Student: A lone arginine sits among the aspartates and glutamates of this site on a DUF2513 domain-containing protein from Inquilinus limosus.

The target sequence is: MTADLQFDHFNAIALKVFALLYGAFPNPIDLDFDDLGLLHDDELPQTELAYNTTFWLEQNGLLTVTNYYNDRPREITEALEVRLSMQGLIALQEVPRSAPSGKTLGEQMVDVANADSRDTLQDKASGLVSGLLTAFRPR

The starting minibinder, 72 residues long, is: MSRVYRLARRLLELLERAGEHDYANGLRQLIAEADRDDERFRERFIRFLKRLIRYGIILEEVREILREVEAA

This is the structural model for those sequences.
């Protein structure tokens, strides 16, 4: 159960990250880990998990981060000038066979993020992020 | 965007008077990194202000400064 919750939170944060990067491509963006870590309306942000998720994605070659910034003790609060890697973009351009209307994974993630619904995010993130990681080839 | 930098320096004084030295240090770094890109500084400063509000740091003063920055 705790491990399942961690994967649910990782998947939700990862989807948000990729939706932002895909929607901004090719422009770099800043990631706010407090915003990314807001997974439930009545809870403080999962800021450390948002950082750890982003860092894991960077270390595995899905995105690049120019710099990390912290404005309070003990927490990295932002990633600055974040870009999709080439392989991250290629993976997001995948059109799964089950895709509605032929949408790419990236387009579907943007749609889920734009729905601005925590239930939708919780329901869709695992499948979309799993699909992305399956499409991605490690460097 | 000199107005935004004046508001940032005023916030720095408020943070120091409130004993929020770690937040003050973060703001000093943000100001030092501005590199004459006023719009990028404004965007980062707004995020900084919103984090202070989220955590209740000198809340009324920060809300007023945010309103002034967003009006600029």
């Amino acid at each position: 159960m705790t491990a399942d919750l961690q994967f649910d939170h990782f998947n939700a944060i990862a989807l948000k990250v990729f939706a932002l990067l895909y929607g901004a491509f090719p422009n770099p963006i800043d990631l706010d880990f407090d915003d990314l870590g807001l997974l439930h309306d009545d809870e403080l942000p999962q800021t450390e998990l948002a950082y750890n998720t982003t860092f894991w994605l960077e270390q595995n070659g899905l995105l690049t981060v120019t710099n990390y910034y912290n404005d309070r003790p003990r927490e990295i609060t932002e990633a600055l000038e974040v870009r999709l890697s080439m392989q991250g973009l290629i993976a997001l351009q995948e059109v799964p066979r089950s895709a509605p209307s032929g949408k790419t994974l990236g387009e579907q993630m943007v749609d889920v993020a734009n729905a601005d619904s925590r239930d939708t995010l919780q329901d869709k993130a695992s499948g979309l992020v799993s699909g992305l990681l399956t499409a991605f080839r490690p460097r | 965007m000199s107005r935004v930098y004046r508001l940032a320096r005023r916030l720095l004084e408020l943070l120091e008077r409130a004993g929020e030295h770690d937040y003050a240090n973060g703001l000093r770094q943000l100001i030092a990194e501005a590199d004459r890109d006023d719009e990028r500084f404004r965007e980062r400063f707004i995020r900084f202000l919103k984090r202070l509000i989220r955590y209740g740091i000198i809340l009324e003063e920060v809300r007023e400064i945010l309103r002034e920055v967003e009006a600029a």

How do they meet?

Tutor: Every structure and effect here comes from a computed prediction of the interface, not a measurement. That arginine is the target's Arg72. Binder helix 2 lies against it and nearby Tyr69, Asp71 and Pro73, while helix 3 also reaches target Asp30, Asp32, Asp34, Asp35 and Glu78.

Student: What does the binder substitution Y23R do, in helix 2?

Tutor: The modelled interaction gets much stronger. Tyr23 rests against target Asp71 and Arg72; the new arginine keeps only Arg72, a like charge, which hardly explains the gain. Changes elsewhere may matter: binder Leu30 meets target Tyr69, binder Arg44 pairs with target Asp30, and binder Arg40 switches from Asp30 to Glu81. This becomes the working design.

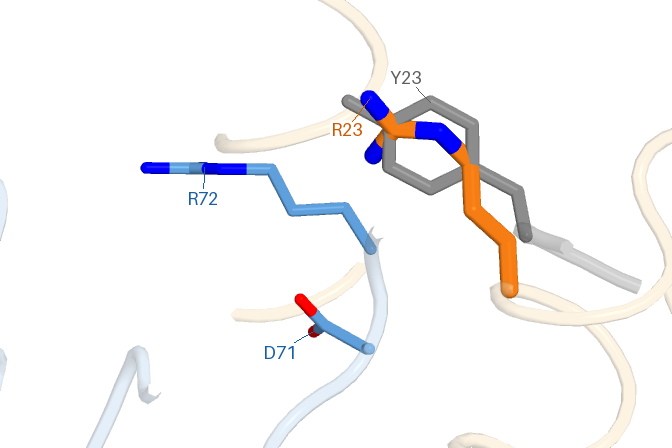
Y23R beside target Asp71 and Arg72, with the old side chain gray, the new one orange and target residues blue. Here and below, any dashes link polar atoms that lie close in one sampled model; only those that persist from model to model count as bonds in the text.

Student: What about R44S, in helix 3?

Tutor: It greatly weakens the modelled interaction. Arg44 forms salt bridges with target Asp30 and Glu81 and leans on Leu80. Serine is probably too short to replace it, and has no charge, though this design cannot be placed reliably on the target.

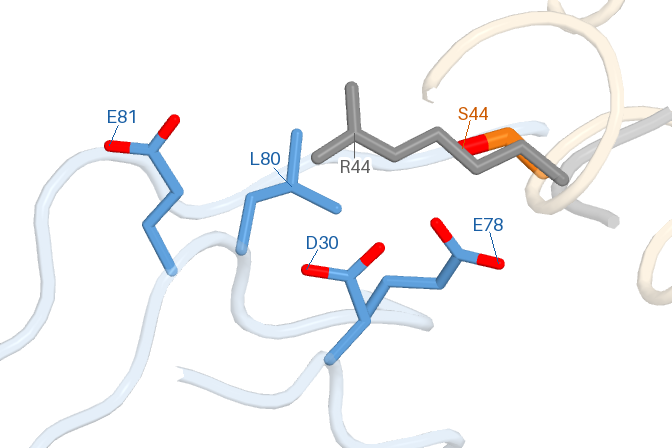
R44S with target Asp30, Glu78, Leu80 and Glu81.

Student: And R47K, a turn further along?

Tutor: The modelled interaction is far weaker. Arg47 lies against target Asp30 and Asp32, pairing with Asp30 and Glu78, while the lysine design has no dependable placement. Lysine keeps the charge, so arginine's reach or shape may matter in this setting.

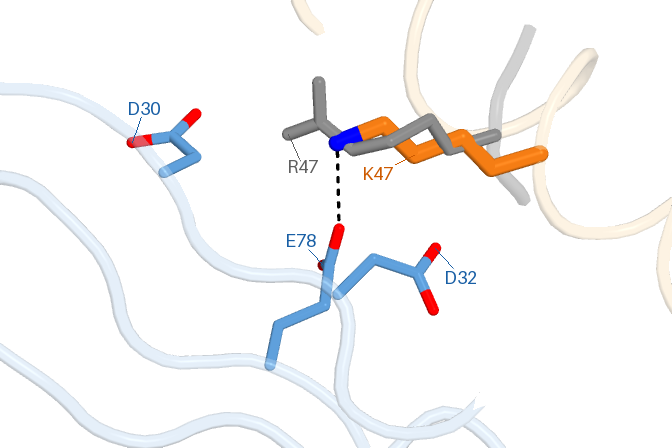
R47K with target Asp30, Asp32 and Glu78.

Student: How does R44K fare?

Tutor: It gives a much weaker modelled interaction, and its docking is uncertain. Arginine's broad guanidinium group can share hydrogen bonds between target Asp30 and Glu81, something lysine's single amine may do less well.

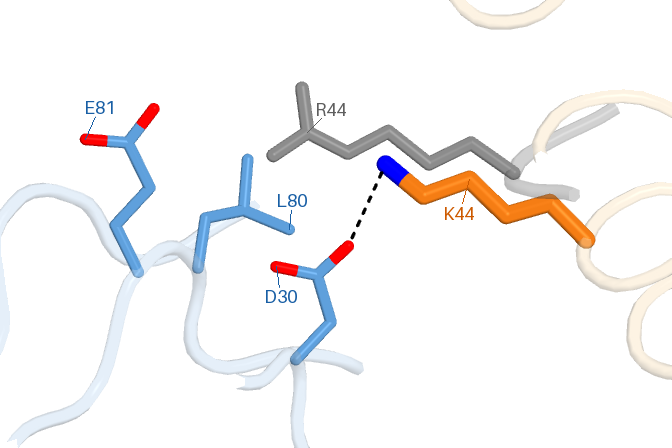
R44K near target Asp30, Leu80 and Glu81.

Student: What happens with R23W?

Tutor: The modelled interaction weakens sharply. Tryptophan removes the like-charge pairing with target Arg72 and touches both Asp71 and Arg72, as tyrosine does. But binder Arg40 returns from target Glu81 to Asp30, and binder Arg44 loses its bridges to both. An aromatic ring here seems to favor the starting arrangement.

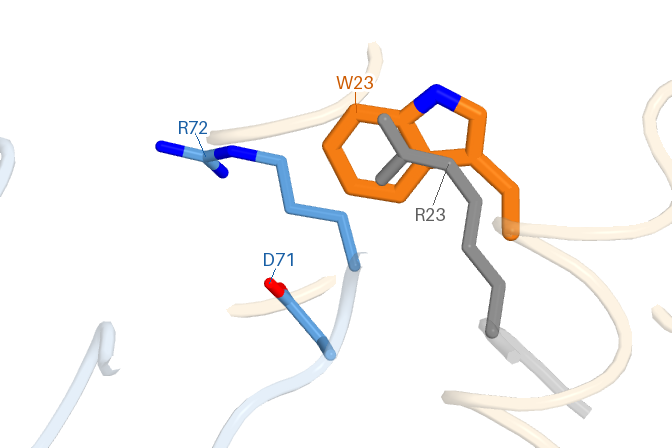
R23W beside target Asp71 and Arg72.

Student: And R47E?

Tutor: Much weaker in the model, with no trustworthy bound arrangement. A negative charge replaces the arginine that pairs with target Asp30 and Glu78, so repulsion is a likely cause.

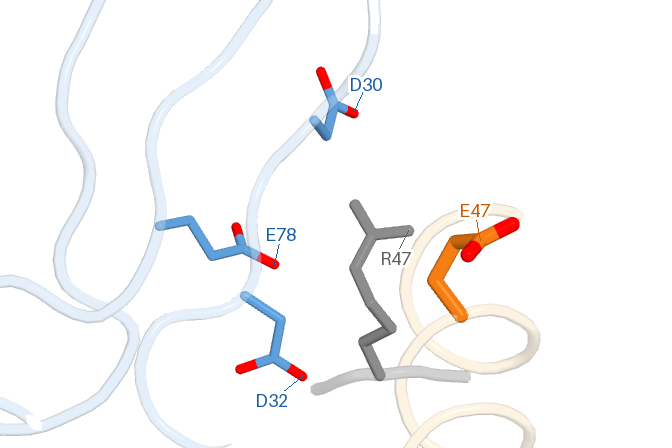
R47E with target Asp30, Asp32 and Glu78.

Student: What does Y55R do, further along helix 3?

Tutor: It strengthens the modelled interaction. Tyr55 rests on target Arg72, whereas Arg55 forms salt bridges with target Asp34 and Glu75 and lies along Glu75. Binder Arg23 also gains a bridge to Glu75. A positive side chain apparently suits this acidic corner. The working design now carries Y23R and Y55R.

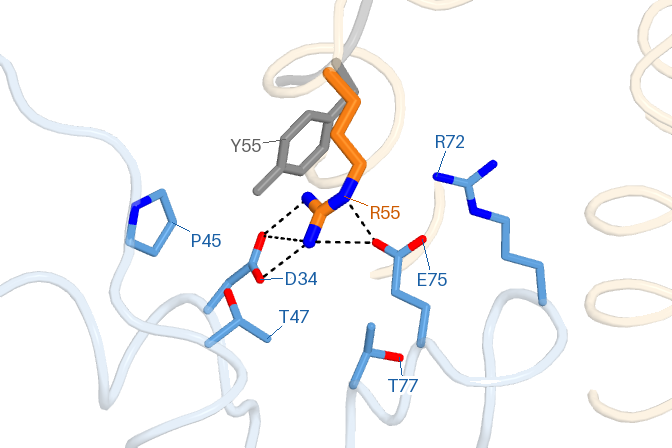
Y55R among target Asp34, Pro45, Thr47, Arg72, Glu75 and Thr77.

Student: What does R47K do on this background?

Tutor: This time the modelled interaction gets stronger. Arg47 bridges target Asp30 and Glu78; Lys47 pairs with Asp35 instead, still touching Asp32. Only Y55R distinguishes this from the earlier R47K design, so a substitution's value can depend on the rest of the interface. Perhaps Arg55 steadies the helix enough for position 47 to change partners. R47K joins the working design.

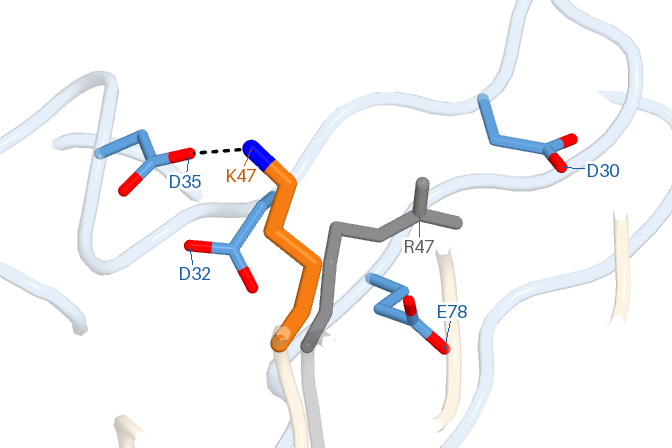
R47K with target Asp30, Asp32, Asp35 and Glu78.

Student: How about R51Y?

Tutor: The modelled interaction becomes far weaker. From helix 3, Arg51 bridges target Asp32, Asp71 and Glu78, hydrogen-bonds to Thr77 and touches Asp34. The tyrosine design's contacts are uncertain, but a neutral ring presumably cannot satisfy that cluster of acids.

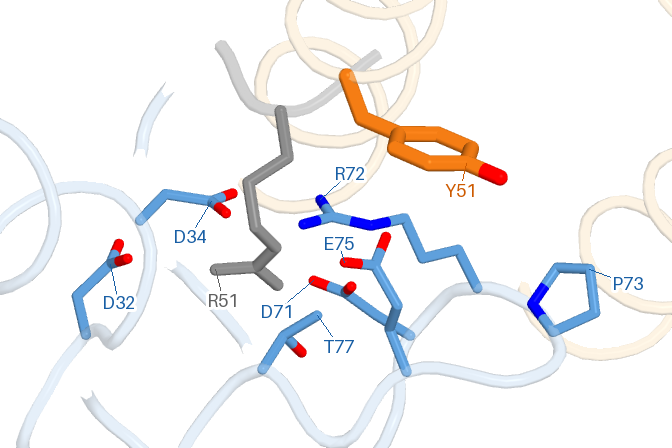
R51Y among target residues including Asp32, Asp34, Asp71 and Thr77.

Student: And R40N, early in helix 3?

Tutor: A large weakening of the modelled interaction follows. Arg40 pairs with target Asp30 and Glu81, and with asparagine the binder finds no clear position. The shorter, neutral amide cannot form salt bridges, which probably accounts for the loss.

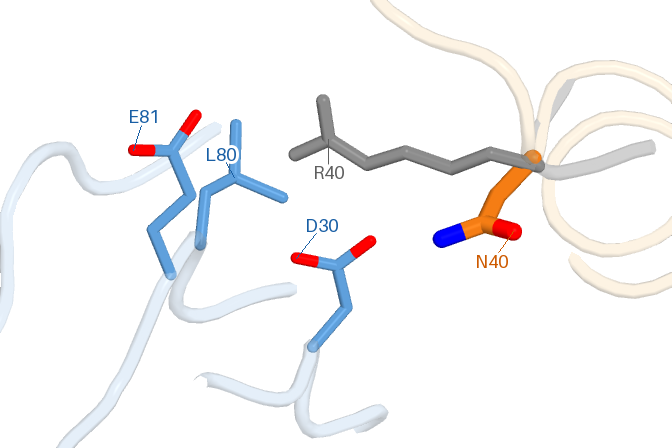
R40N, overlaid on the working design's pose, with target Asp30, Leu80 and Glu81.

Student: What comes of R51I?

Tutor: It leaves the modelled interaction much weaker and the placement unresolved. Isoleucine offers neither charge for target Asp32, Asp71 and Glu78 nor a side-chain hydrogen bond for Thr77. Together with tyrosine, it suggests that hydrophobic bulk cannot replace this polar network.

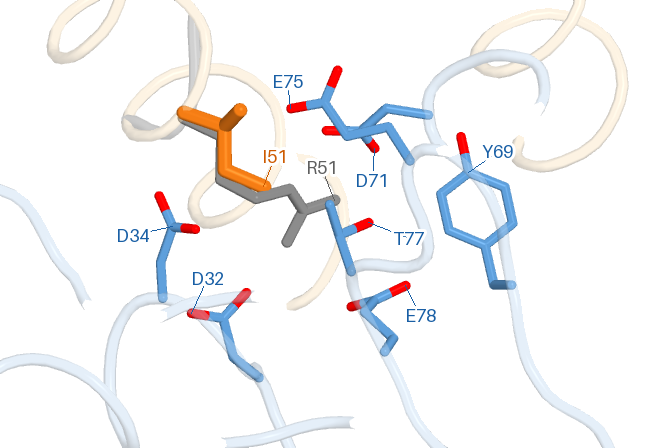
R51I, overlaid on the working design's pose, with target residues including Asp32, Asp71, Thr77 and Glu78.

Student: And R55I?

Tutor: The modelled interaction is greatly weakened. Isoleucine cannot reproduce Arg55's bridges to target Asp34 and Glu75, and no reliable complex emerges. Both tyrosine and isoleucine trail arginine here, consistent with a preference for positive charge.

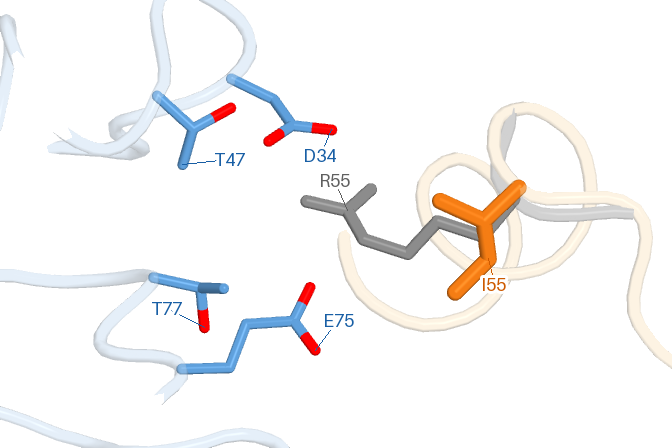
R55I, overlaid on the working design's pose, with target Asp34, Thr47, Glu75 and Thr77.

Student: What does K47A do?

Tutor: It makes the modelled interaction far weaker. Lysine's bridge to target Asp35 disappears, and alanine only grazes Asp32. Binder Asp22 gains contact with target Arg72, apparently too little to compensate.

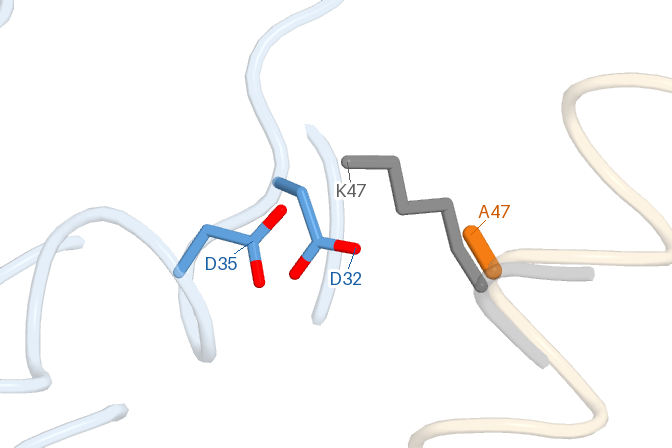
K47A beside target Asp32 and Asp35.

Student: How does R44K fare with Arg55 and Lys47 in place?

Tutor: Again the modelled interaction gets much weaker. Arg44 now pairs with target Glu78 while still touching Leu80, and the lysine design has no settled position. Lysine falls short on both backgrounds, which suggests that charge alone is insufficient here.

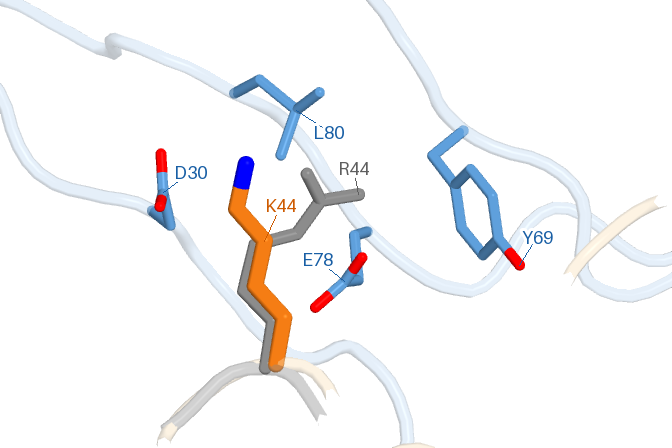
R44K, overlaid on the working design's pose, with target Asp30, Tyr69, Glu78 and Leu80.

Student: What about G26Y, in helix 2?

Tutor: The modelled interaction weakens greatly. Gly26 hydrogen-bonds through its backbone to target Tyr69. Tyrosine trades that for contact with Tyr69, Asp71 and Glu78, including a hydrogen bond to Glu78, and binder Gln29 and Glu33 gain hydrogen bonds to Tyr69. However, binder Arg23 loses its bridge to target Glu75, binder Leu30 leaves Tyr69, and binder Arg51 comes near the like charge of target Arg72. The ring probably disturbs a close fit, despite its new contacts.

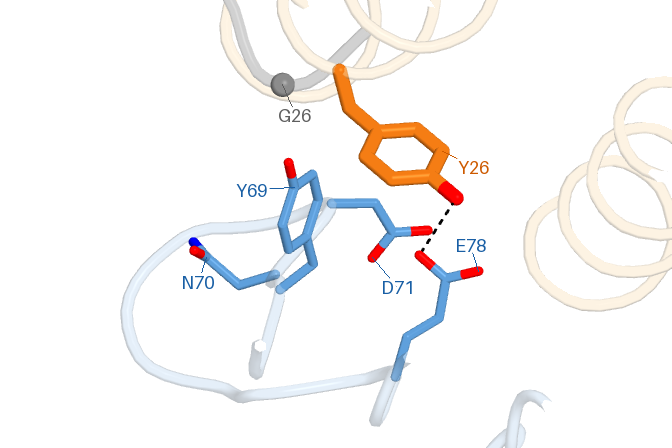
G26Y with target Tyr69, Asn70, Asp71 and Glu78.

Student: And R23A?

Tutor: The result is a far weaker modelled interaction, with the binder's position in doubt. Alanine removes the charge next to target Arg72, but is presumably too small to rest against it and cannot bridge to Glu75. So the benefit of Y23R seems to involve more than removing a ring.

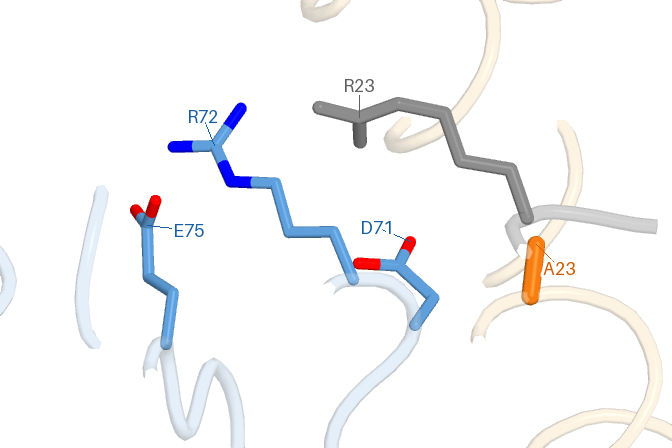
R23A near target Asp71, Arg72 and Glu75.

Student: Which design is best overall?

Tutor: The one carrying Y23R, R47K and Y55R. Its modelled interaction is much stronger than the starting design's, and its interface is predicted with confidence.

Its sequence is: MSRVYRLARRLLELLERAGEHDRANGLRQLIAEADRDDERFRERFIKFLKRLIRRGIILEEVREILREVEAA

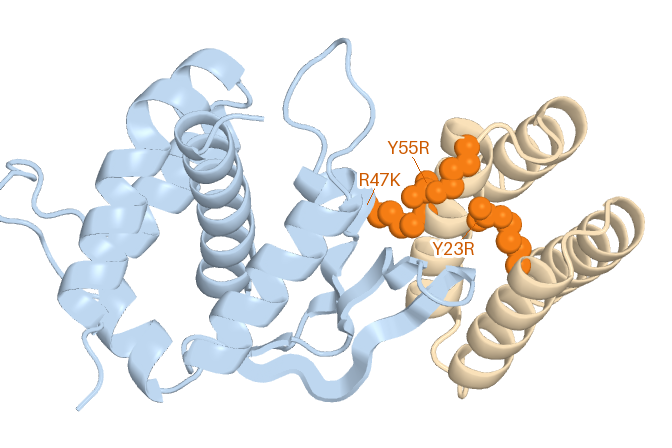
The final complex, with the target pale blue, the binder pale orange and the side chains from Y23R, R47K and Y55R as orange spheres.

Student: What does this target want from a binder?

Tutor: The predictions favor long, positive side chains along helix 3, matched to the target's acids. Binder Arg51 is central, reaching target Asp32, Asp71 and Glu78. On one side, binder Arg40 takes target Asp30 and Glu81, and binder Arg44 takes Glu78. On the other, binder Arg55 takes target Asp34 and Glu75, while binder Arg54, never varied, pairs with Asp34 and Asp35. Position 47 favors a positive charge too, with lysine preferred only once Arg55 is present.

On binder helix 2, the predictions favor arginine at 23, despite target Arg72 nearby, and glycine over tyrosine at 26, against target Tyr69. They disfavor aromatics or alanine at 23, glutamate or alanine at 47, lysine at 44, and the neutral replacements tried at 40, 44, 51 and 55.